Client: The target is a bacterial FAA hydrolase family protein: MLYRPSKIICIGANYIEHAKESNIIIPEEPIFFEKATSAIIPNNGEIIYPEGLGRIDPEVELAVVIGKKAKGVEKEKADEFIAGYTILNDVTARDIEMKDMEKKLPWYRSKSIDTFCPFGPWIVTSDEINPEEDLKIELRVNGKIRQKSSTGKMLFKIPFLISFISKFITLYPGDIISTGTPEGISPIFPGDIVECEIEKIGILRNPVKKSINLSQK
The starting design is a 63-residue minibinder: MKIKVKSKKSLKLILNIAKEQGISLDEVRKAFKDDEEALELLEEIYEEAKKKGEPPVIPDDDE

This is the structural model for those sequences.
């Protein structure tokens, strides 16, 4: 079942070693930003490599799927609002992101390019999986490991993220919270096969294709 | 995308998502067509709502 949430909220710098490699100071509160829902593609969908936009990086993330309207949720009750979990690849136009960050602009256009949100392969319901366990999280390109860590290394845990975000933003059923990526970011290119794997969920797999009809000057 | 459900609690949360997305009950049934356990739970949820006189999460357009 493919759907389009009303919003995709992503957490920046939620793994210490990723924050370090990105030169981001560890925040006292979650950094969160949005990906446009038009960027979603399913498992086996093609990541379209945009010509002329510079470095493109994949980012494996555990995604939380909201199952119940959430506003002002207490951290201790957050589990009641979770339908399940899946995998999100937070594909990023890295050069654009760095330019936007340098100018103190929103982290939005670099994250929201068409096809830059692979999502899937399925939702594992919250009664089958417990992210508080140390779940292995891994990204491979052409079978070679680029990112490898565990969900236990998140700085801000899922119950806190739901509580914190829901103070400001109503979360509707189907909305996505993507919980951040571990260290090891590196570029992808046309012809690559990206695999994002999370223990007990599965593998989100997407080939990278060259843009055919993009006219850029 | 496949969804595996083992409880009425989890299925009710999935139905909330379907409702929010404008997914019909027929589409939900098709998504679970090869999952007899999920279809049985779905029927139980709808039967319980009928017995209590409560509207279901997703209206059944089978009129």
Where does it sit?

Consultant: Its first strand runs beside the target's strand W122 to T125, near D127 and E128. Its first helix lies across target G67, A83, P173 and Y3. All structures and binding effects here are computed predictions, with none measured in a laboratory.

Client: Does I3F/L13F weaken or strengthen predicted binding?

Consultant: Neither; it holds about steady. Binder F3 meets target M1 and I123, as isoleucine does. In the first helix, F13 keeps target G67 and A83 and adds K68 and I82. The rings seem to fit without adding much, so the starting design remains the current lead.

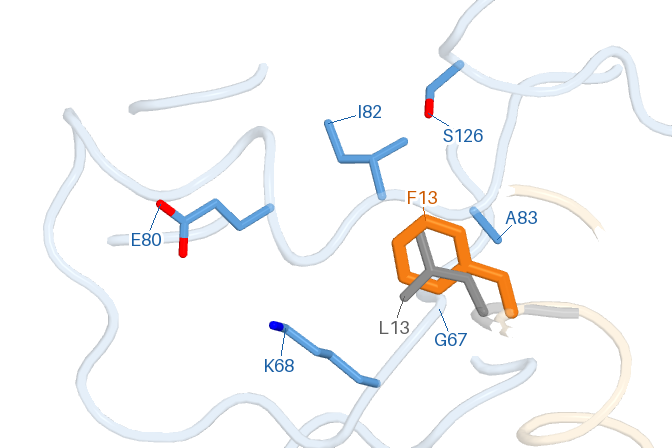
L13F near target G67, K68, I82 and A83, with the old side chain gray, the new one orange and target residues blue. Each close-up shows one of several predicted models, with close polar atoms joined by dashes; the text counts only contacts that most of the models share.

Client: How does M1D/S10P/L13Q fare against the current lead?

Consultant: It is predicted to fare worse, with no reliable placement. In the lead, binder M1 rests against target F119 and W122, S10 hydrogen-bonds to target D127, and L13 covers target A83. Aspartate and glutamine bring polarity to nonpolar contacts, while proline removes a hydroxyl, so any could be responsible.

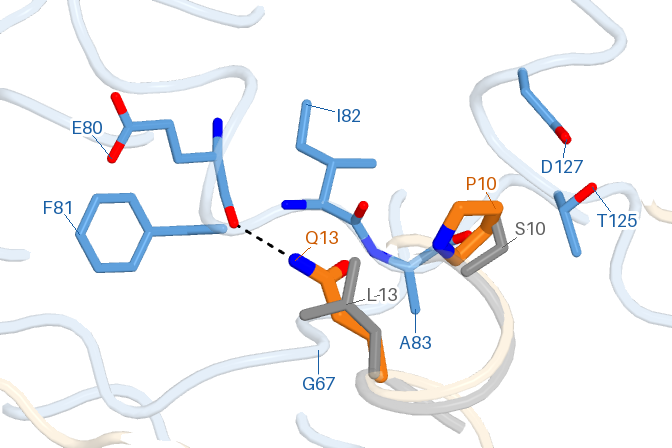
L13Q and S10P near target G67, A83, T125 and D127.

Client: What consequence does S7T/I23L have?

Consultant: Modelled binding becomes stronger. In the loop after the strand, T7 keeps serine's hydrogen bond to target D127, nestles against it and adds a backbone bond, as does binder K6. L23 loses isoleucine's contact with target M1. Threonine's methyl may steady the loop, and both changes carry forward.

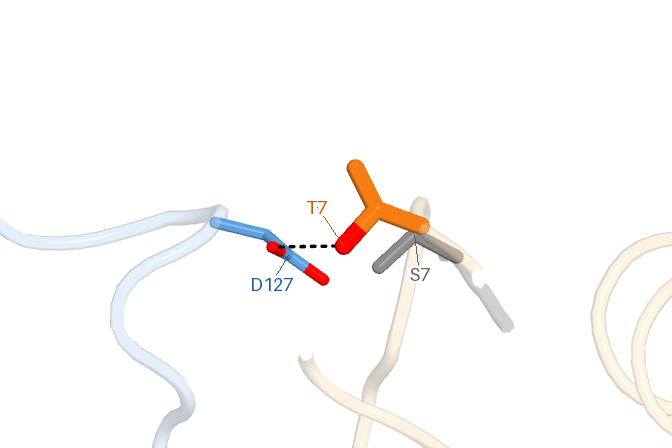
S7T beside target D127.

Client: Would M1F/E20D help or hurt?

Consultant: Hurt, by prediction. Binder F1 spreads further, adding target G120 and P121, but the shorter D20 only grazes target P173, which glutamate lies against. Lost reach from the helix may outweigh the ring's contacts, or the ring may itself fit awkwardly.

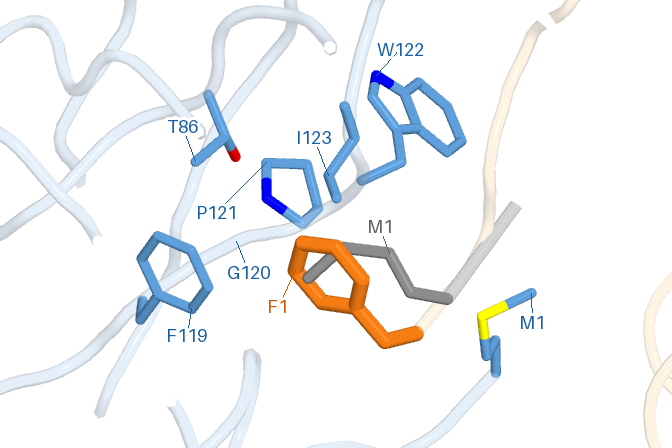
M1F among target F119, G120, P121, W122 and I123.

Client: Is L13F/Q21E an upgrade?

Consultant: No, a large predicted downgrade, with no dependable pose. Binder Q21 hydrogen-bonds to the backbone of target R4, and glutamate swaps its amide for a charge that cannot donate such a bond. F13 is tolerated in the earlier variant, so suspicion leans toward E21, though the backgrounds differ.

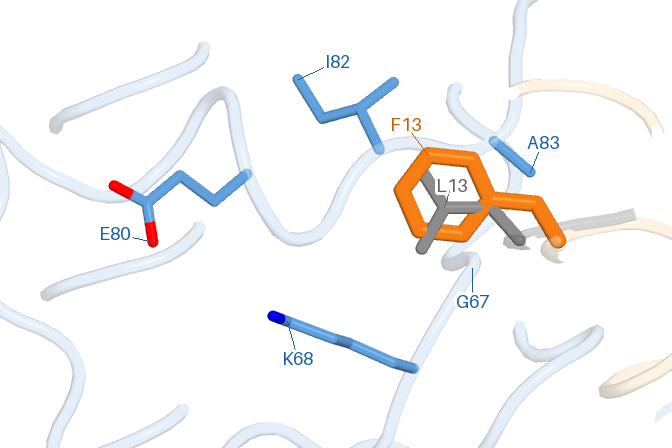
L13F near target G67, K68 and A83.

Client: Does I3V/Q21L/I58K weaken or strengthen binding?

Consultant: It strengthens it in the model. L21 trades the bond to target R4 for contact with target Y3, whose ring plausibly suits leucine. V3 touches the target only lightly, but neighboring binder K4 gains backbone bonds to target I123 and T125, suggesting better strand pairing. K58 makes no lasting contact. All three join the current lead.

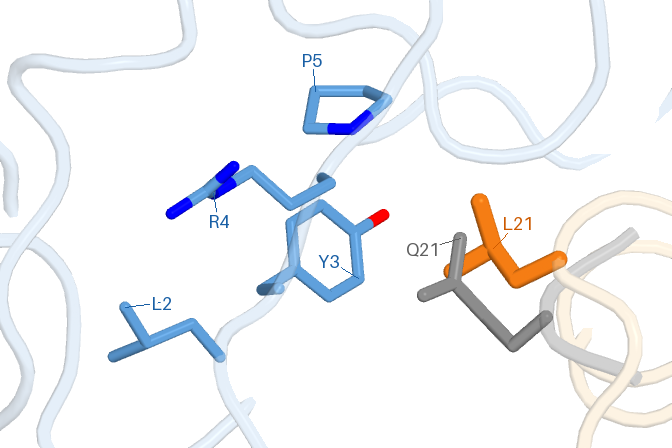
Q21L beside target Y3 and R4.

Client: How does V3I/I17E compare?

Consultant: It is expected to fare far worse, and no trustworthy pose emerges. Binder I17 covers target Y3, G67, P173 and G174, where burying a charge is probably costly. V3I restores the starting residue on the strand and may contribute too.

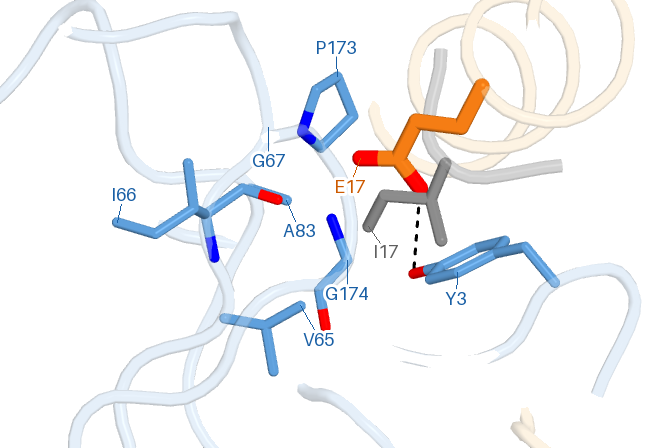
I17E among target Y3, G67, P173 and G174.

Client: What does L13I/N16S do to binding?

Consultant: Predicted binding becomes much weaker, and the placement is uncertain. Binder N16 hydrogen-bonds to the backbone of target G67 and touches P173; serine may be too short for that. Isoleucine branches closer to the backbone than leucine and may sit poorly over target G67 and A83.

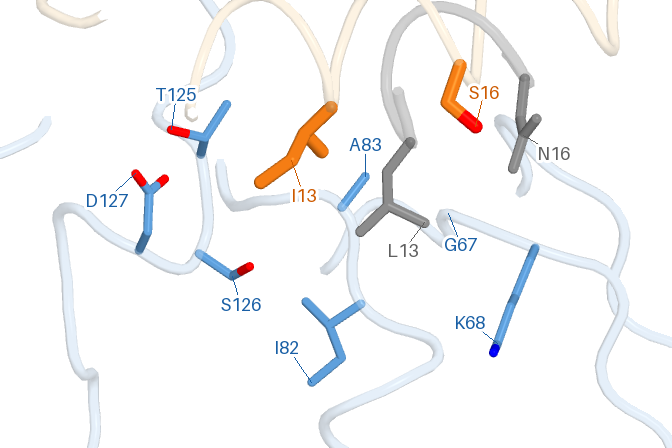
L13I and N16S near target G67, K68 and A83.

Client: Would K4R/L13I help or hurt?

Consultant: Hurt badly, the prediction says, again without a settled pose. Binder K4 pairs with the target strand and lies along its W122 and V124, where arginine's broader tip may not fit. L13I is common to both setbacks, which makes it suspect without proving it responsible.

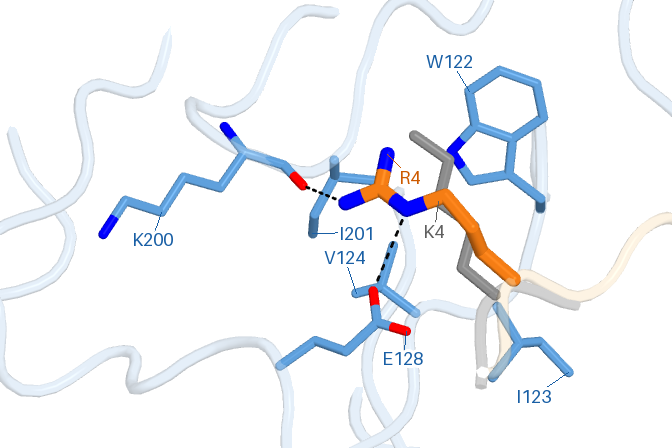
K4R near target W122, I123, V124 and E128.

Client: Is A31F/E36P an upgrade?

Consultant: Yes, a predicted upgrade. From the binder's second helix, F31 reaches target M1, a nonpolar partner that alanine misses. Position 36, in the third helix, stays off the target, so any effect of proline probably works through the fold. Both changes are kept.

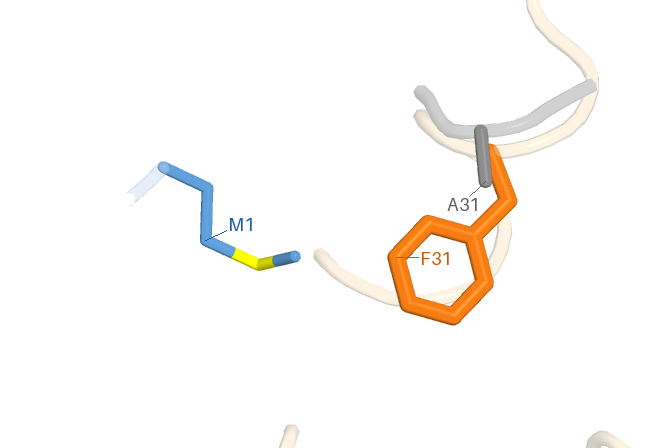
A31F beside target M1.

Client: Does K6Y/F31N weaken or strengthen binding?

Consultant: It greatly weakens computed binding. Y6 still touches target E128 but loses lysine's salt bridge to it and the backbone bond to target D127. Binder K4 and T7 also lose backbone bonds, and N31 leaves target M1. A positive charge seems to suit this acidic loop, though both changes remove contacts.

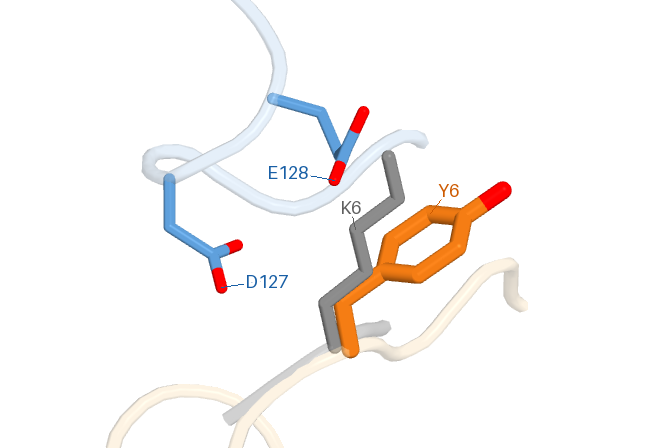
K6Y beside target D127 and E128.

Client: How does K2I/I17M fare?

Consultant: Far worse, as modelled. I2 keeps the backbone bond to target I123 but loses lysine's contact with target W122. M17 keeps target P173 and G174 but loses Y3, while binder L13 comes away from target G67 and A83. The flexible methionine may seat the helix differently.

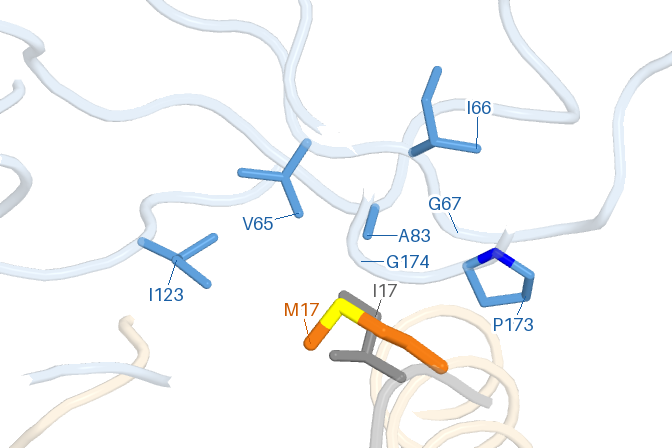
I17M near target G67, A83, P173 and G174.

Client: What follows from I17L/F31M/D62E?

Consultant: Expected binding becomes much weaker. L17 keeps target Y3 but exchanges P173 and G174 for V65, and M31 loses target M1. In the binder's tail, E62 only brushes target K69, which aspartate holds in a salt bridge. Shape may matter at 17 as well as hydrophobicity, but three changes share the result.

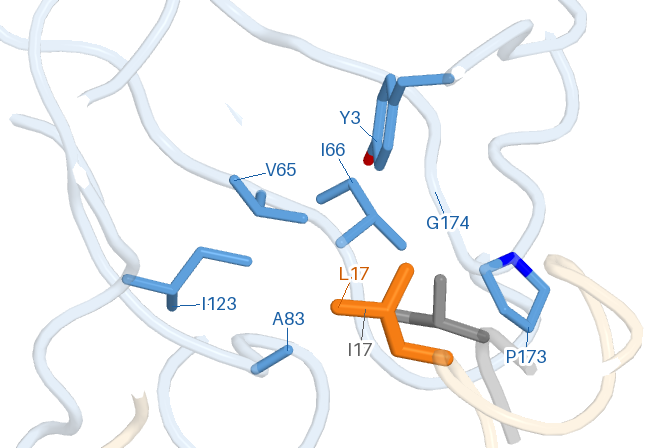
I17L among target Y3, V65, P173 and G174.

Client: Would S10N/L21N help or hurt?

Consultant: The prediction is that it hurts. N10 keeps serine's bond to target D127 and adds one to S126. N21 stays on target Y3 and bonds to the backbone of target R4, while binder L23 loses a contact with target M1 that it has in the lead. The contacts don't readily explain this; perhaps the new bonds fail to repay the cost of shedding water.

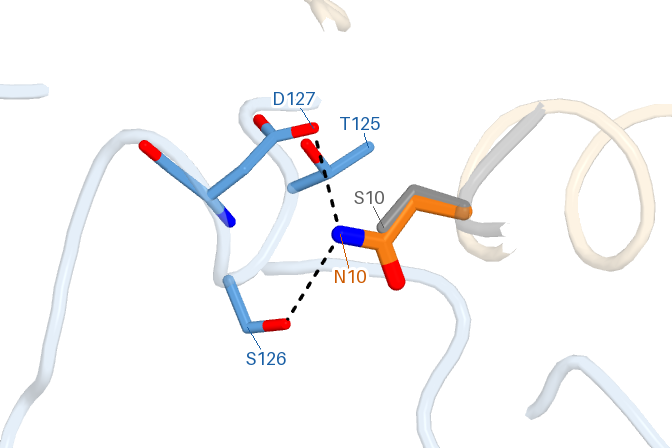
S10N beside target T125, S126 and D127.

Client: Is S10Q/N16V an upgrade?

Consultant: No, a steep predicted downgrade, with no convincing pose. Glutamine may be too long for serine's place against target T125 and D127, and valine's side chain cannot make asparagine's hydrogen bond to the backbone of target G67.

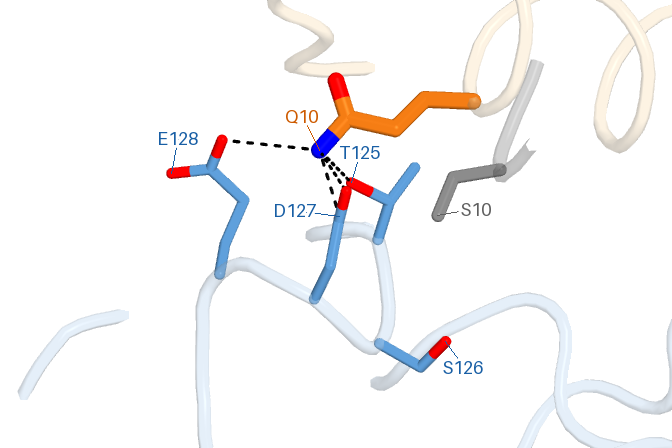
S10Q near target T125 and D127.

Client: Does V3I/D60N weaken or strengthen binding?

Consultant: It weakens it in the model. I3 presses more firmly on target I123, but binder K2 and K4 lose target W122, and K4 loses its backbone bond to I123. The extra bulk may disturb strand pairing. In the tail, N60 gives up aspartate's charge and its faint contact with target K69.

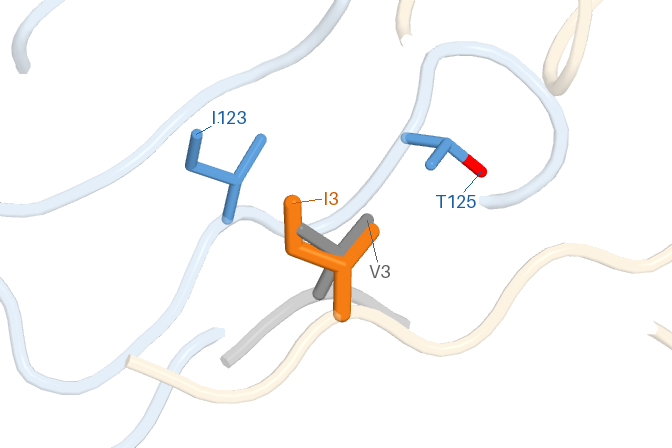
V3I beside target I123 and T125.

Client: How does K2Y/K30A compare with the current lead?

Consultant: It is predicted to fare better. Y2 keeps the contact with target W122 and the backbone bond to I123, and adds one to target P121. An aromatic neighbor for tryptophan may help hold the strand in place. Position 30 stays off the target, though alanine may stabilize its helix. Both carry forward.

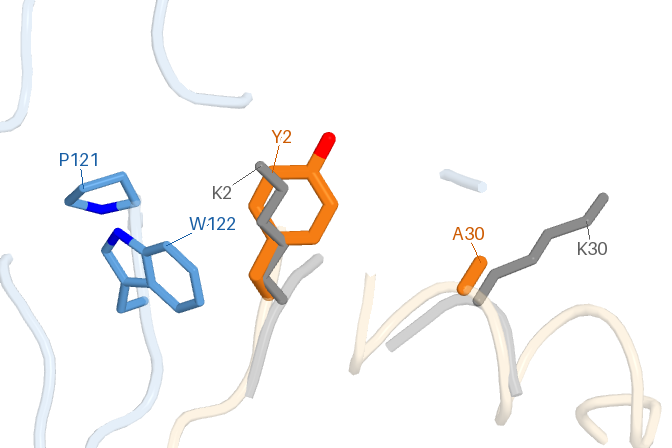
K2Y and K30A, with target P121 and W122.

Client: What consequence does K4T/V5H/D60A have?

Consultant: Computed binding becomes much weaker. All three positions come off the target: K4's strand pairing goes, as do V5's contact with target T125 and D60's with target K68. Binder Y2 and K6 lose backbone bonds too, suggesting that the whole strand shifts.

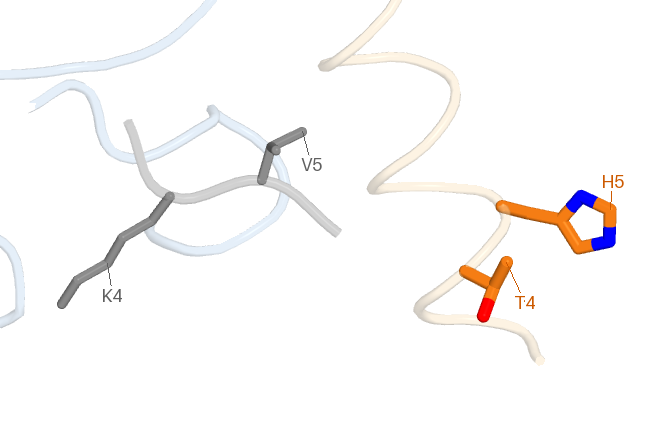
K4T and V5H, with the old binder laid onto the new pose and no target residue close enough to draw.

Client: Which design comes out best overall?

Consultant: The one combining K2Y/I3V/S7T/Q21L/I23L/K30A/A31F/E36P/I58K. It is predicted to bind far better than the start, with a confidently modelled interface: MYVKVKTKKSLKLILNIAKELGLSLDEVRAFFKDDPEALELLEEIYEEAKKKGEPPVKPDDDE

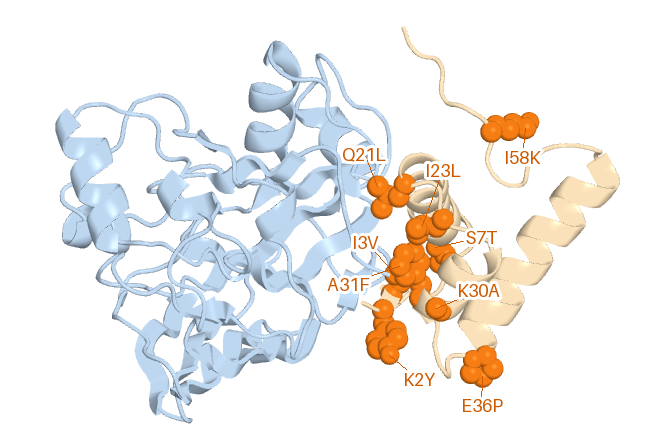
The final complex, with the target pale blue, the binder pale orange and side chains that differ from the start as orange spheres.

Client: What does this target want from a binder?

Consultant: The predictions favor a strand paired with target P121 to T125, with aromatic Y2 against target W122, a small valine at 3 and lysine at 4. Next, binder K6 offers a positive charge to target E128, while the small hydroxyl residues T7 and S10 bond to target D127.

On the helix, they favor L13 over target G67 and A83, N16 bonding to the G67 backbone, and I17 against target Y3, P173 and G174. Binder E20 reaches target Y172 and P173, and nonpolar L21 meets target Y3. F31 is worth keeping, although its contact with target M1 is not evident in the final model.

They disfavor acidic residues at 17 or 21, isoleucine at 13, replacing S10, N16 or I17, and anything that loosens the strand or its loop. Because the changes come in groups, these preferences are inferences, and extra contacts alone do not assure better predicted binding.